# Mutating an antibody against a DUF2513 protein

The target is a DUF2513 domain-containing protein from Pseudomonadota: MKRDWDTVRDILTKLESLPSTDHYLSLGDFELTDVSDAYAISYHMELLIEAGLVEGKMSRVLGGGPINFTATRLTWTGHEFLSL

The starting antibody Fv: VH: DVQLQESGPSLVKPSQTLSLTCSVTGDKINVPSLSWIRKFPGNRLEYMGYVLFGELTYYNPSLKSRISITRDTSKNQYYLDLNSVTTEDTATYYCANENLDYWGQGTLVTVSA VL: DIVLTQSPATLSVTPGNSVSLSCRASQSIDDFLHWYQQKSHESPRLLIKFADLLDSGIPSRFSGSGSGTDFTLSINSVETEDFGMYFCQQNNQDPVTFGGGTKLEIK

The two are predicted to dock like this:
């Protein structure tokens, strides 16, 4: 699966809009139309956490489906990336 | 606000199919995934499975071949079918979102002759 | 399946005192351990995510700790609305499993 910059921007923008670190995004917070979209969001979220742009946790298992997550905030690097 | 409400029969006979509906209402009525969980007498909770977009399902292996979870997108309703029930299937049944942070109020189903 | 063993089964406490509830996993689940409260005739309510992350709107007298196999839910200065059942839940490995619960009751 390839990185999609529109998907990355959507994720980072949604995190920037959170009112505080007491709130989080999960897979269900995205306007997804089918399973393929869910896998794409999950894939990008994992990469963004790994790259240090997003602070959050991926779930370990979900029956072979898209891996869910709890994403709490953008990091400093994530904010800088979004401003480009 | 999202509200989840279970409905269906409160009494089912052994060997029959238990069929429940979860209705989703409120400001955000598009809930793409839904889980079913049950609580047995004695407070034991069991995760039953989920459906995502009416397409992708996961079922607990303990219920394999007996369980079906489906969605009617036009009504924003989700269904649980549990085949060949026994008295051991007596429980309170809940629907919940995938993260298990929004639960319905639950419905007690008794399986008895 | 991962077995979560909660102890004690029942914990009696006078309001104002503090308590700790234990959850032990049969194998390591890292920090993929979550805590729920369920009062009589109510649905489960999420309290703590990922062992120590307080869910939005949960009072700060609740806290969680632990990783691996041993986890603790702590309630500082128990209030009368805190009485009820407490469950731990893991999602590190399929299937999702729950602990047997701890009943918190008034002494």
């Amino acid at each position: 699966m390839k990185r999609d910059w529109d998907t990355v921007r959507d994720i980072l923008t949604k995190l920037e809009s959170l009112p505080s670190t007491d709130h989080y995004l999960s897979l269900g917070d995205f306007e997804l139309t089918d399973v393929s979209d869910a896998y794409a969001i999950s894939y990008h979220m994992e990469l963004l956490i790994e790259a240090g742009l997003v602070e959050g946790k991926m779930s370990r298992v979900l029956g072979g489906g898209p891996i869910n997550f709890t994403a709490t905030r953008l990091t400093w690097t994530g904010h800088e990336f979004l401003s480009l | 606000d999202v509200q989840l409400q279970e409905s269906g029969p409160s009494l089912v006979k052994p060997s029959q199919t238990l069929s429940l509906t979860c209705s989703v209402t409120g400001d955000k009525i598009n809930v793409p995934s839904l889980s079913w969980i049950r609580k047995f007498p004695g407070n034991r909770l069991e995760y039953m499975g989920y459906v995502l977009f009416g397409e992708l399902t996961y079922y607990n292996p303990s219920l394999k071949s007996r369980i079906s979870i489906t969605r009617d997108t036009s009504k924003n309703q989700y269904y649980l079918d549990l085949n060949s029930v026994t008295t051991e299937d007596t429980a309170t049944y809940y629907c919940a979102n995938e993260n298990l942070d929004y639960w319905g109020q639950g419905t007690l189903v008794t399986v008895s002759a | 399946d991962i077995v979560l063993t909660q102890s004690p089964a029942t914990l009696s406490v006078t309001p104002g005192n503090s308590v700790s509830l234990s959850c032990r996993a049969s194998q390591s689940i890292d920090d993929f351990l979550h805590w729920y409260q369920q009062k009589s005739h109510e649905s489960p309510r999420l309290l703590i995510k990922f062992a120590d992350l307080l869910d939005s709107g949960i009072p700060s007298r609740f806290s969680g700790s632990g990783s691996g196999t041993d986890f603790t839910l702590s309630i500082n200065s128990v209030e009368t609305e805190d009485f009820g059942m407490y469950f731990c839940q893991q999602n590190n490995q399929d299937p999702v499993t729950f602990g047997g619960g701890t009943k918190l009751e008034i002494k």

The heavy chain meets target residues L32 to V35 and the loop from L62 to P66, while the light chain faces the positively charged K57 and R60. Antibody residues are labelled heavy or light, and unlabelled ones are the target's. Numbering is sequential along each chain. All structures and binding effects here are predictions, not measurements.

Each variant is built on and compared with the incumbent, the best design so far.

## Heavy F53I and heavy N99D

Heavy F53 lies against L32 through V35, and heavy N99 hydrogen-bonds to N68. As I read the prediction, the pair is a large loss for binding. No reliable pose emerges, so contacts cannot explain why.

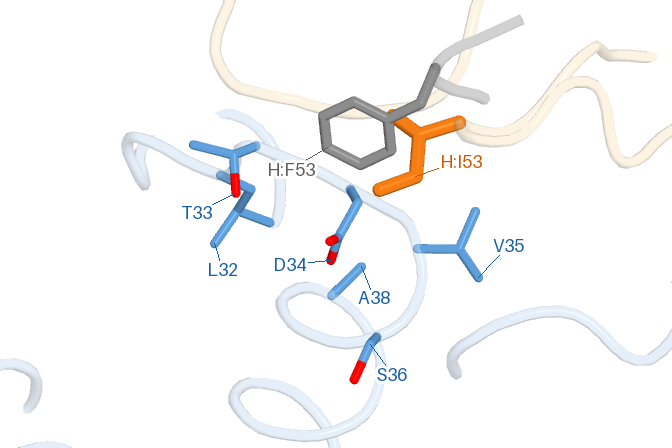
Heavy F53I laid onto the earlier pose near L32 to S36, with the old side chain gray, the new orange and the target blue. Throughout, dashed lines are the polar contacts of just the one model drawn; the text follows the consensus of the predictions, so the two can differ.

## Heavy E98W and light F32T

Heavy E98 grazes L27, L62 and N68, while light F32 rests on S59 and R60. This variant is predicted to bind about equally, so the incumbent stays. The tryptophan settles against L27 and P66, and the threonine keeps only R60. Gain and loss may cancel.

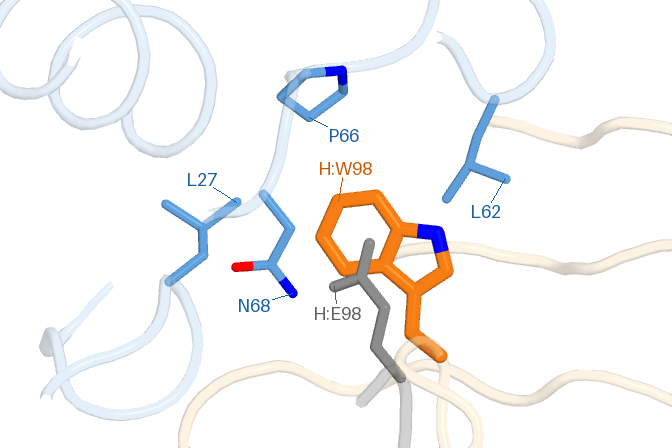
Heavy E98W with L27, L62, P66 and N68.

## Heavy I29T and light N91D

Heavy I29 has no steady contact, and light N91 skims S59 through V61. These mutations are predicted to leave the antibody better able to bind, and both carry forward. Neither new residue makes much contact, but heavy N30 gains a hydrogen bond to the L32 backbone. Extra negative charge near R60 may also help.

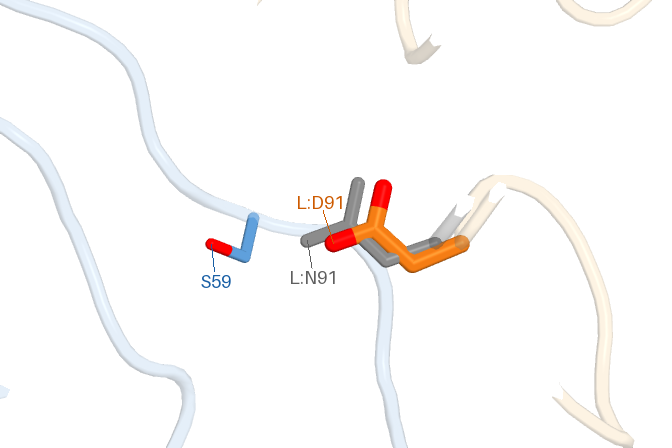
Light N91D beside S59.

## Heavy Y50V and heavy F53H

Heavy Y50 hydrogen-bonds to the L62 backbone, and heavy F53 covers L32 through V35. Given these mutations, the antibody is predicted to bind worse. The pose shifts: the histidine bonds to the backbone of F30 through L32, while the valine hardly reaches L62. The new bonds apparently cannot replace the tyrosine's bond and the packing on V35.

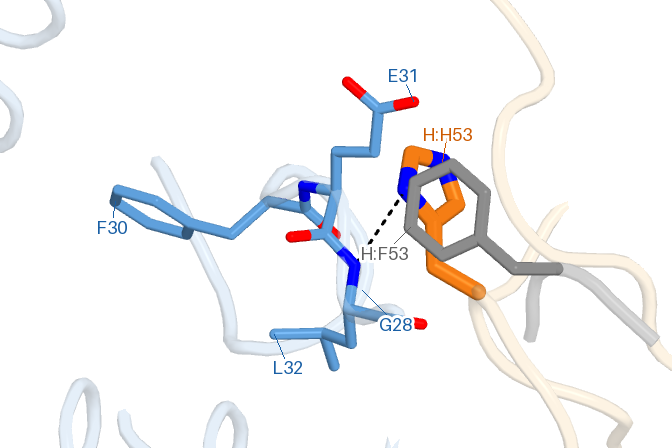
Heavy F53H near F30, E31 and L32, with the old binder laid onto the new pose.

## Heavy E55L and light N92E

Heavy E55 touches V35, and light N92 hydrogen-bonds to R60. The prediction classes this mutant as affinity-reducing. The leucine keeps V35, but the glutamate rests on R60 without the hydrogen bond. An opposite charge may be a poor substitute for a well-placed bond, though either mutation could be responsible.

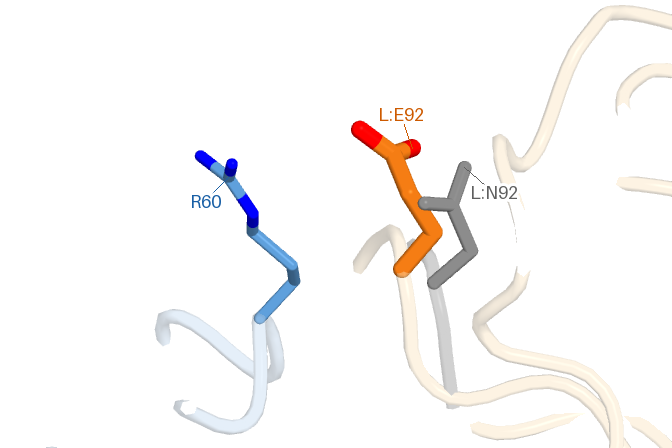
Light N92E beside R60.

## Light S56N

Light S56 hydrogen-bonds to the D22 backbone. Introduced alone, asparagine is a predicted improvement and joins the incumbent. It makes the same bond, while heavy E98 loses one to G28, so the contacts do not explain the gain.

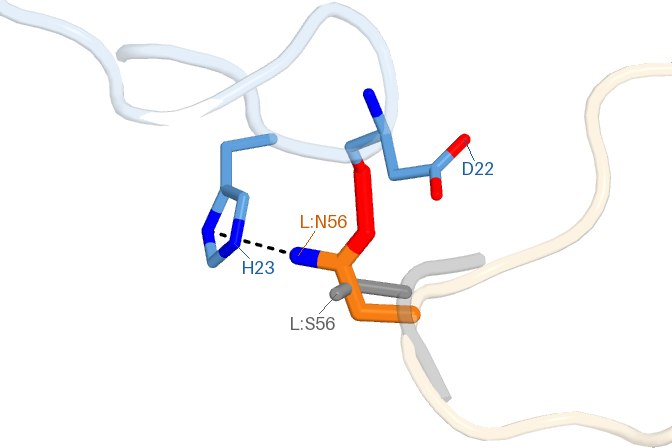
Light S56N with D22 and H23.

## Light D94L

Light D94 hydrogen-bonds to the G63 backbone. The way I see it, leucine here is a loss for predicted binding. It lies against V61 and G63 but its side chain cannot hydrogen-bond, and heavy L56 leaves V35. Those losses seem to outweigh two backbone bonds gained elsewhere.

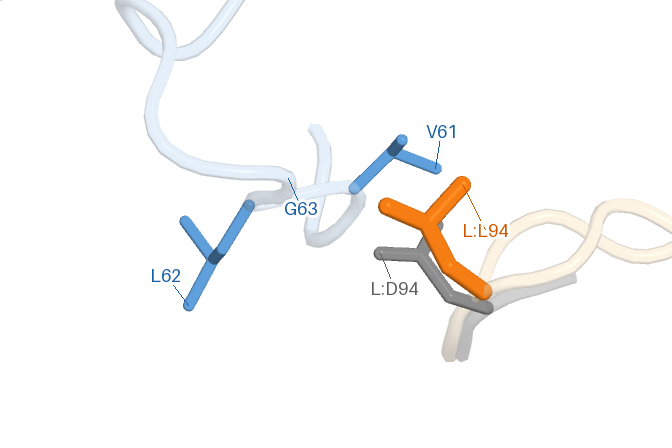
Light D94L with V61, L62 and G63.

## Heavy E55I and light N56D

Heavy E55 sits by V35, and light N56 bonds to the D22 backbone. This variant is expected to bind far worse. It has no dependable pose to inspect, but repulsion between the new aspartate and D22 is one plausible cause.

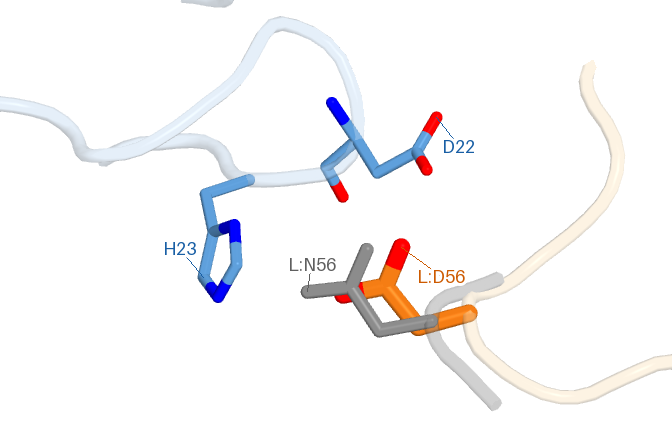
Light N56D with D22 and H23.

## Heavy L100F and light F32Y

Heavy L100 makes no lasting contact, while light F32 touches K57, S59 and R60. The pair is expected to leave the antibody better able to bind, and both are kept. The tyrosine adds hydrogen bonds to R60 and the M58 backbone. Heavy F100 reaches G64, and heavy Y47 and heavy Y50 gain contacts on the same loop. Glycines leave the backbone exposed there, which may suit flat aromatic rings.

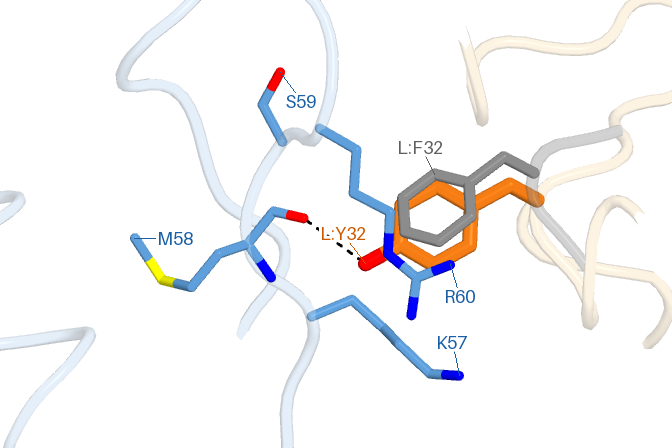
Light F32Y with K57 through R60.

## Light K49I and light F50E

Light K49, a framework residue, leans on Y24 and hydrogen-bonds to T70. Light F50 covers K57 and T70. If given both mutations, the antibody is predicted to bind far worse. The isoleucine keeps Y24, while the glutamate touches K57 and takes over the T70 bond. Losing the aromatic ring without gaining a salt bridge may be costly, and heavy Y47 also lets go of the glycine loop.

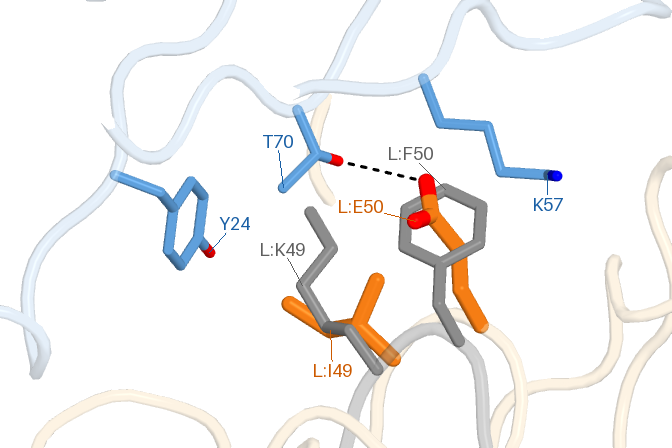
Light K49I and light F50E with Y24, K57 and T70.

## Heavy N30S and light L54Y

Heavy N30 brushes G28 and F30 through L32, and the backbone of light L54 bonds to H23. This mutant's computed classification is affinity-reducing. Neither replacement holds a steady contact. The lost H23 bond may matter, showing how a side-chain swap can disturb a backbone interaction.

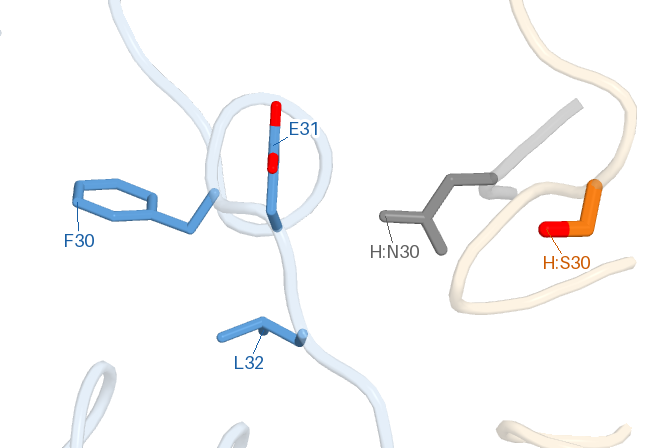
Heavy N30S with F30, E31 and L32.

## Heavy L52D and heavy F53L

Heavy L52 touches V35 and I67, and heavy F53 spans L32 through V35. Introduced together, these mutations improve predicted binding and give a new incumbent. The aspartate only skims G65 and P66, while the leucine retains the hydrophobic L32 and V35. Some glycine-loop contacts go, but heavy K28 gains D29 and F30, and heavy N30 bonds to the T33 backbone. Less bulk may let that neighboring antibody loop settle closer.

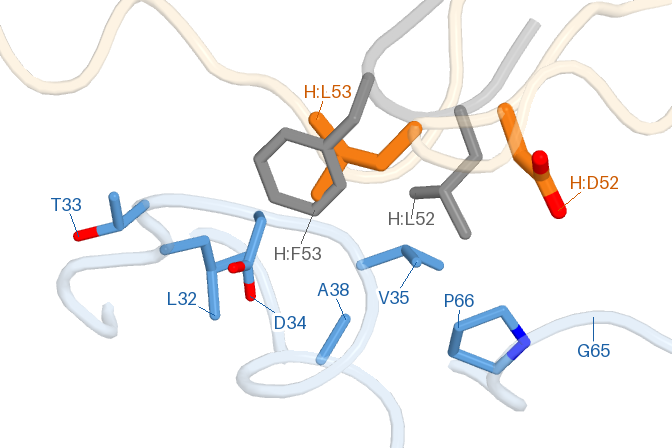
Heavy L52D and heavy F53L with L32 through V35, G65 and P66.

## Heavy L56I and light D94P

Heavy L56 now rests on G64, and light D94 on V61. I read this pair as a non-event for predicted binding, and it is not kept. The isoleucine moves to G63, and the proline scarcely meets V61. Light D94 no longer bonds to G63 in this incumbent, perhaps making it easier to replace than before.

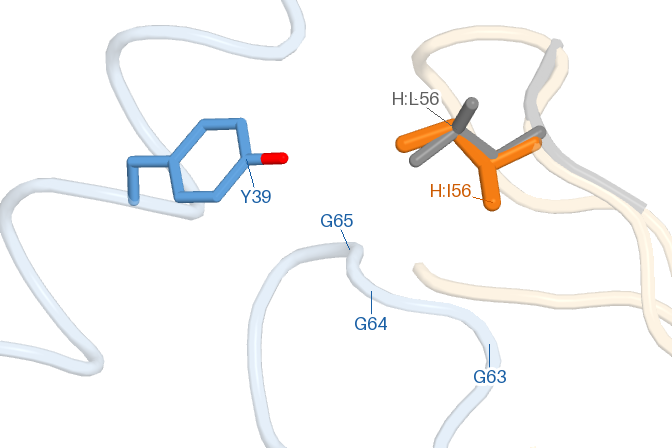
Heavy L56I with Y39 and G63 through G65.

## Heavy L56T

This mutation alone replaces the leucine touching G64. The variant is expected to bind about equally, and the incumbent stands. Threonine only grazes G65, suggesting that the leucine's contact contributes little.

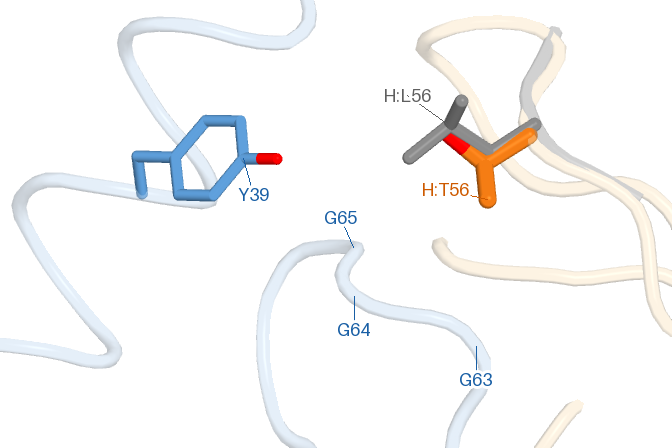
Heavy L56T with Y39 and G63 through G65.

## Heavy D52V and light D30N

Heavy D52 skims G65 and P66, and light D30 forms a salt bridge with R60. The pair is predicted to leave the antibody less able to bind. Valine gains packing against P66, but the neutral asparagine loses R60. The missing salt bridge is a likely cause, though heavy K28 and heavy N30 also give up their recent gains.

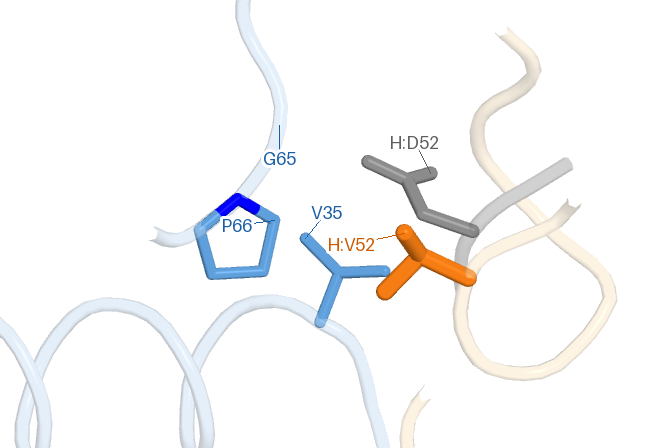
Heavy D52V with V35, G65 and P66.

## Heavy L56F and light Y32S

Heavy L56 touches G64, while light Y32 lies against K57 and R60 and bonds to the M58 backbone. With these mutations, the antibody is expected to bind worse. The phenylalanine covers G64 and G65, but the serine holds nothing steadily, and the light D30 salt bridge disappears. Unlike the earlier threonine, serine loses touch with R60, which may loosen that arginine's other interactions.

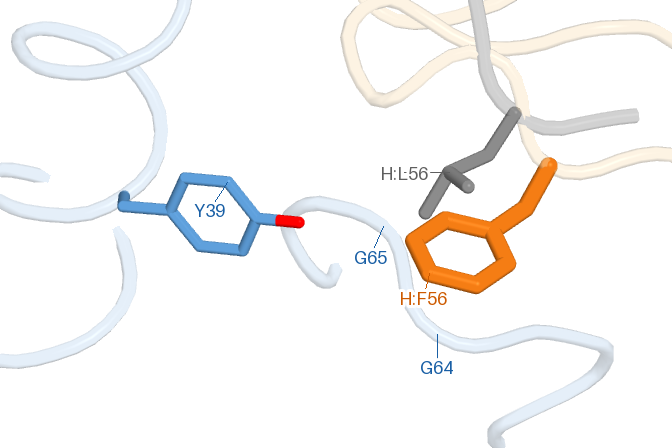
Heavy L56F with Y39, G64 and G65.

## The final design

The best design is the incumbent established by heavy L52D and heavy F53L: VH: DVQLQESGPSLVKPSQTLSLTCSVTGDKTNVPSLSWIRKFPGNRLEYMGYVDLGELTYYNPSLKSRISITRDTSKNQYYLDLNSVTTEDTATYYCANENFDYWGQGTLVTVSA VL: DIVLTQSPATLSVTPGNSVSLSCRASQSIDDYLHWYQQKSHESPRLLIKFADLLDNGIPSRFSGSGSGTDFTLSINSVETEDFGMYFCQQDNQDPVTFGGGTKLEIK

It also carries heavy I29T, heavy L100F, light F32Y, light S56N and light N91D. Its interface is confidently modelled, and it is predicted to bind far better than the start.

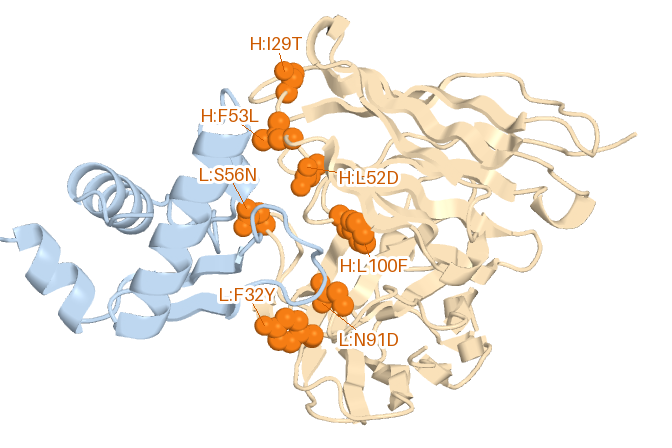
The final complex, with the target pale blue, the antibody pale orange and mutated side chains as orange spheres.

## What this target wants

Around K57 and R60, the predictions favor acidic and aromatic partners: aspartates at light 30 and 31 for salt bridges, tyrosine at light 32 and phenylalanine at light 50 for packing, plus a hydrogen-bonding asparagine at light 92. Along D22 to Y24, they favor lysine at light 49, leucine at light 54 and a neutral asparagine at light 56, the only gain isolated to one mutation.

On the heavy chain, they favor leucine at 53 against L32 and V35, aromatics at 50 and 100 near the glycine loop, and hydrogen-bonding asparagines at 30 and 99. Heavy 56 appears tolerant.

They disfavor leucine at light 94 and variants that strip the ring from light 50 or heavy 50, take partners away from R60, or put an acid beside D22. Most of those warnings come from paired mutations, so blame for any single residue remains an inference.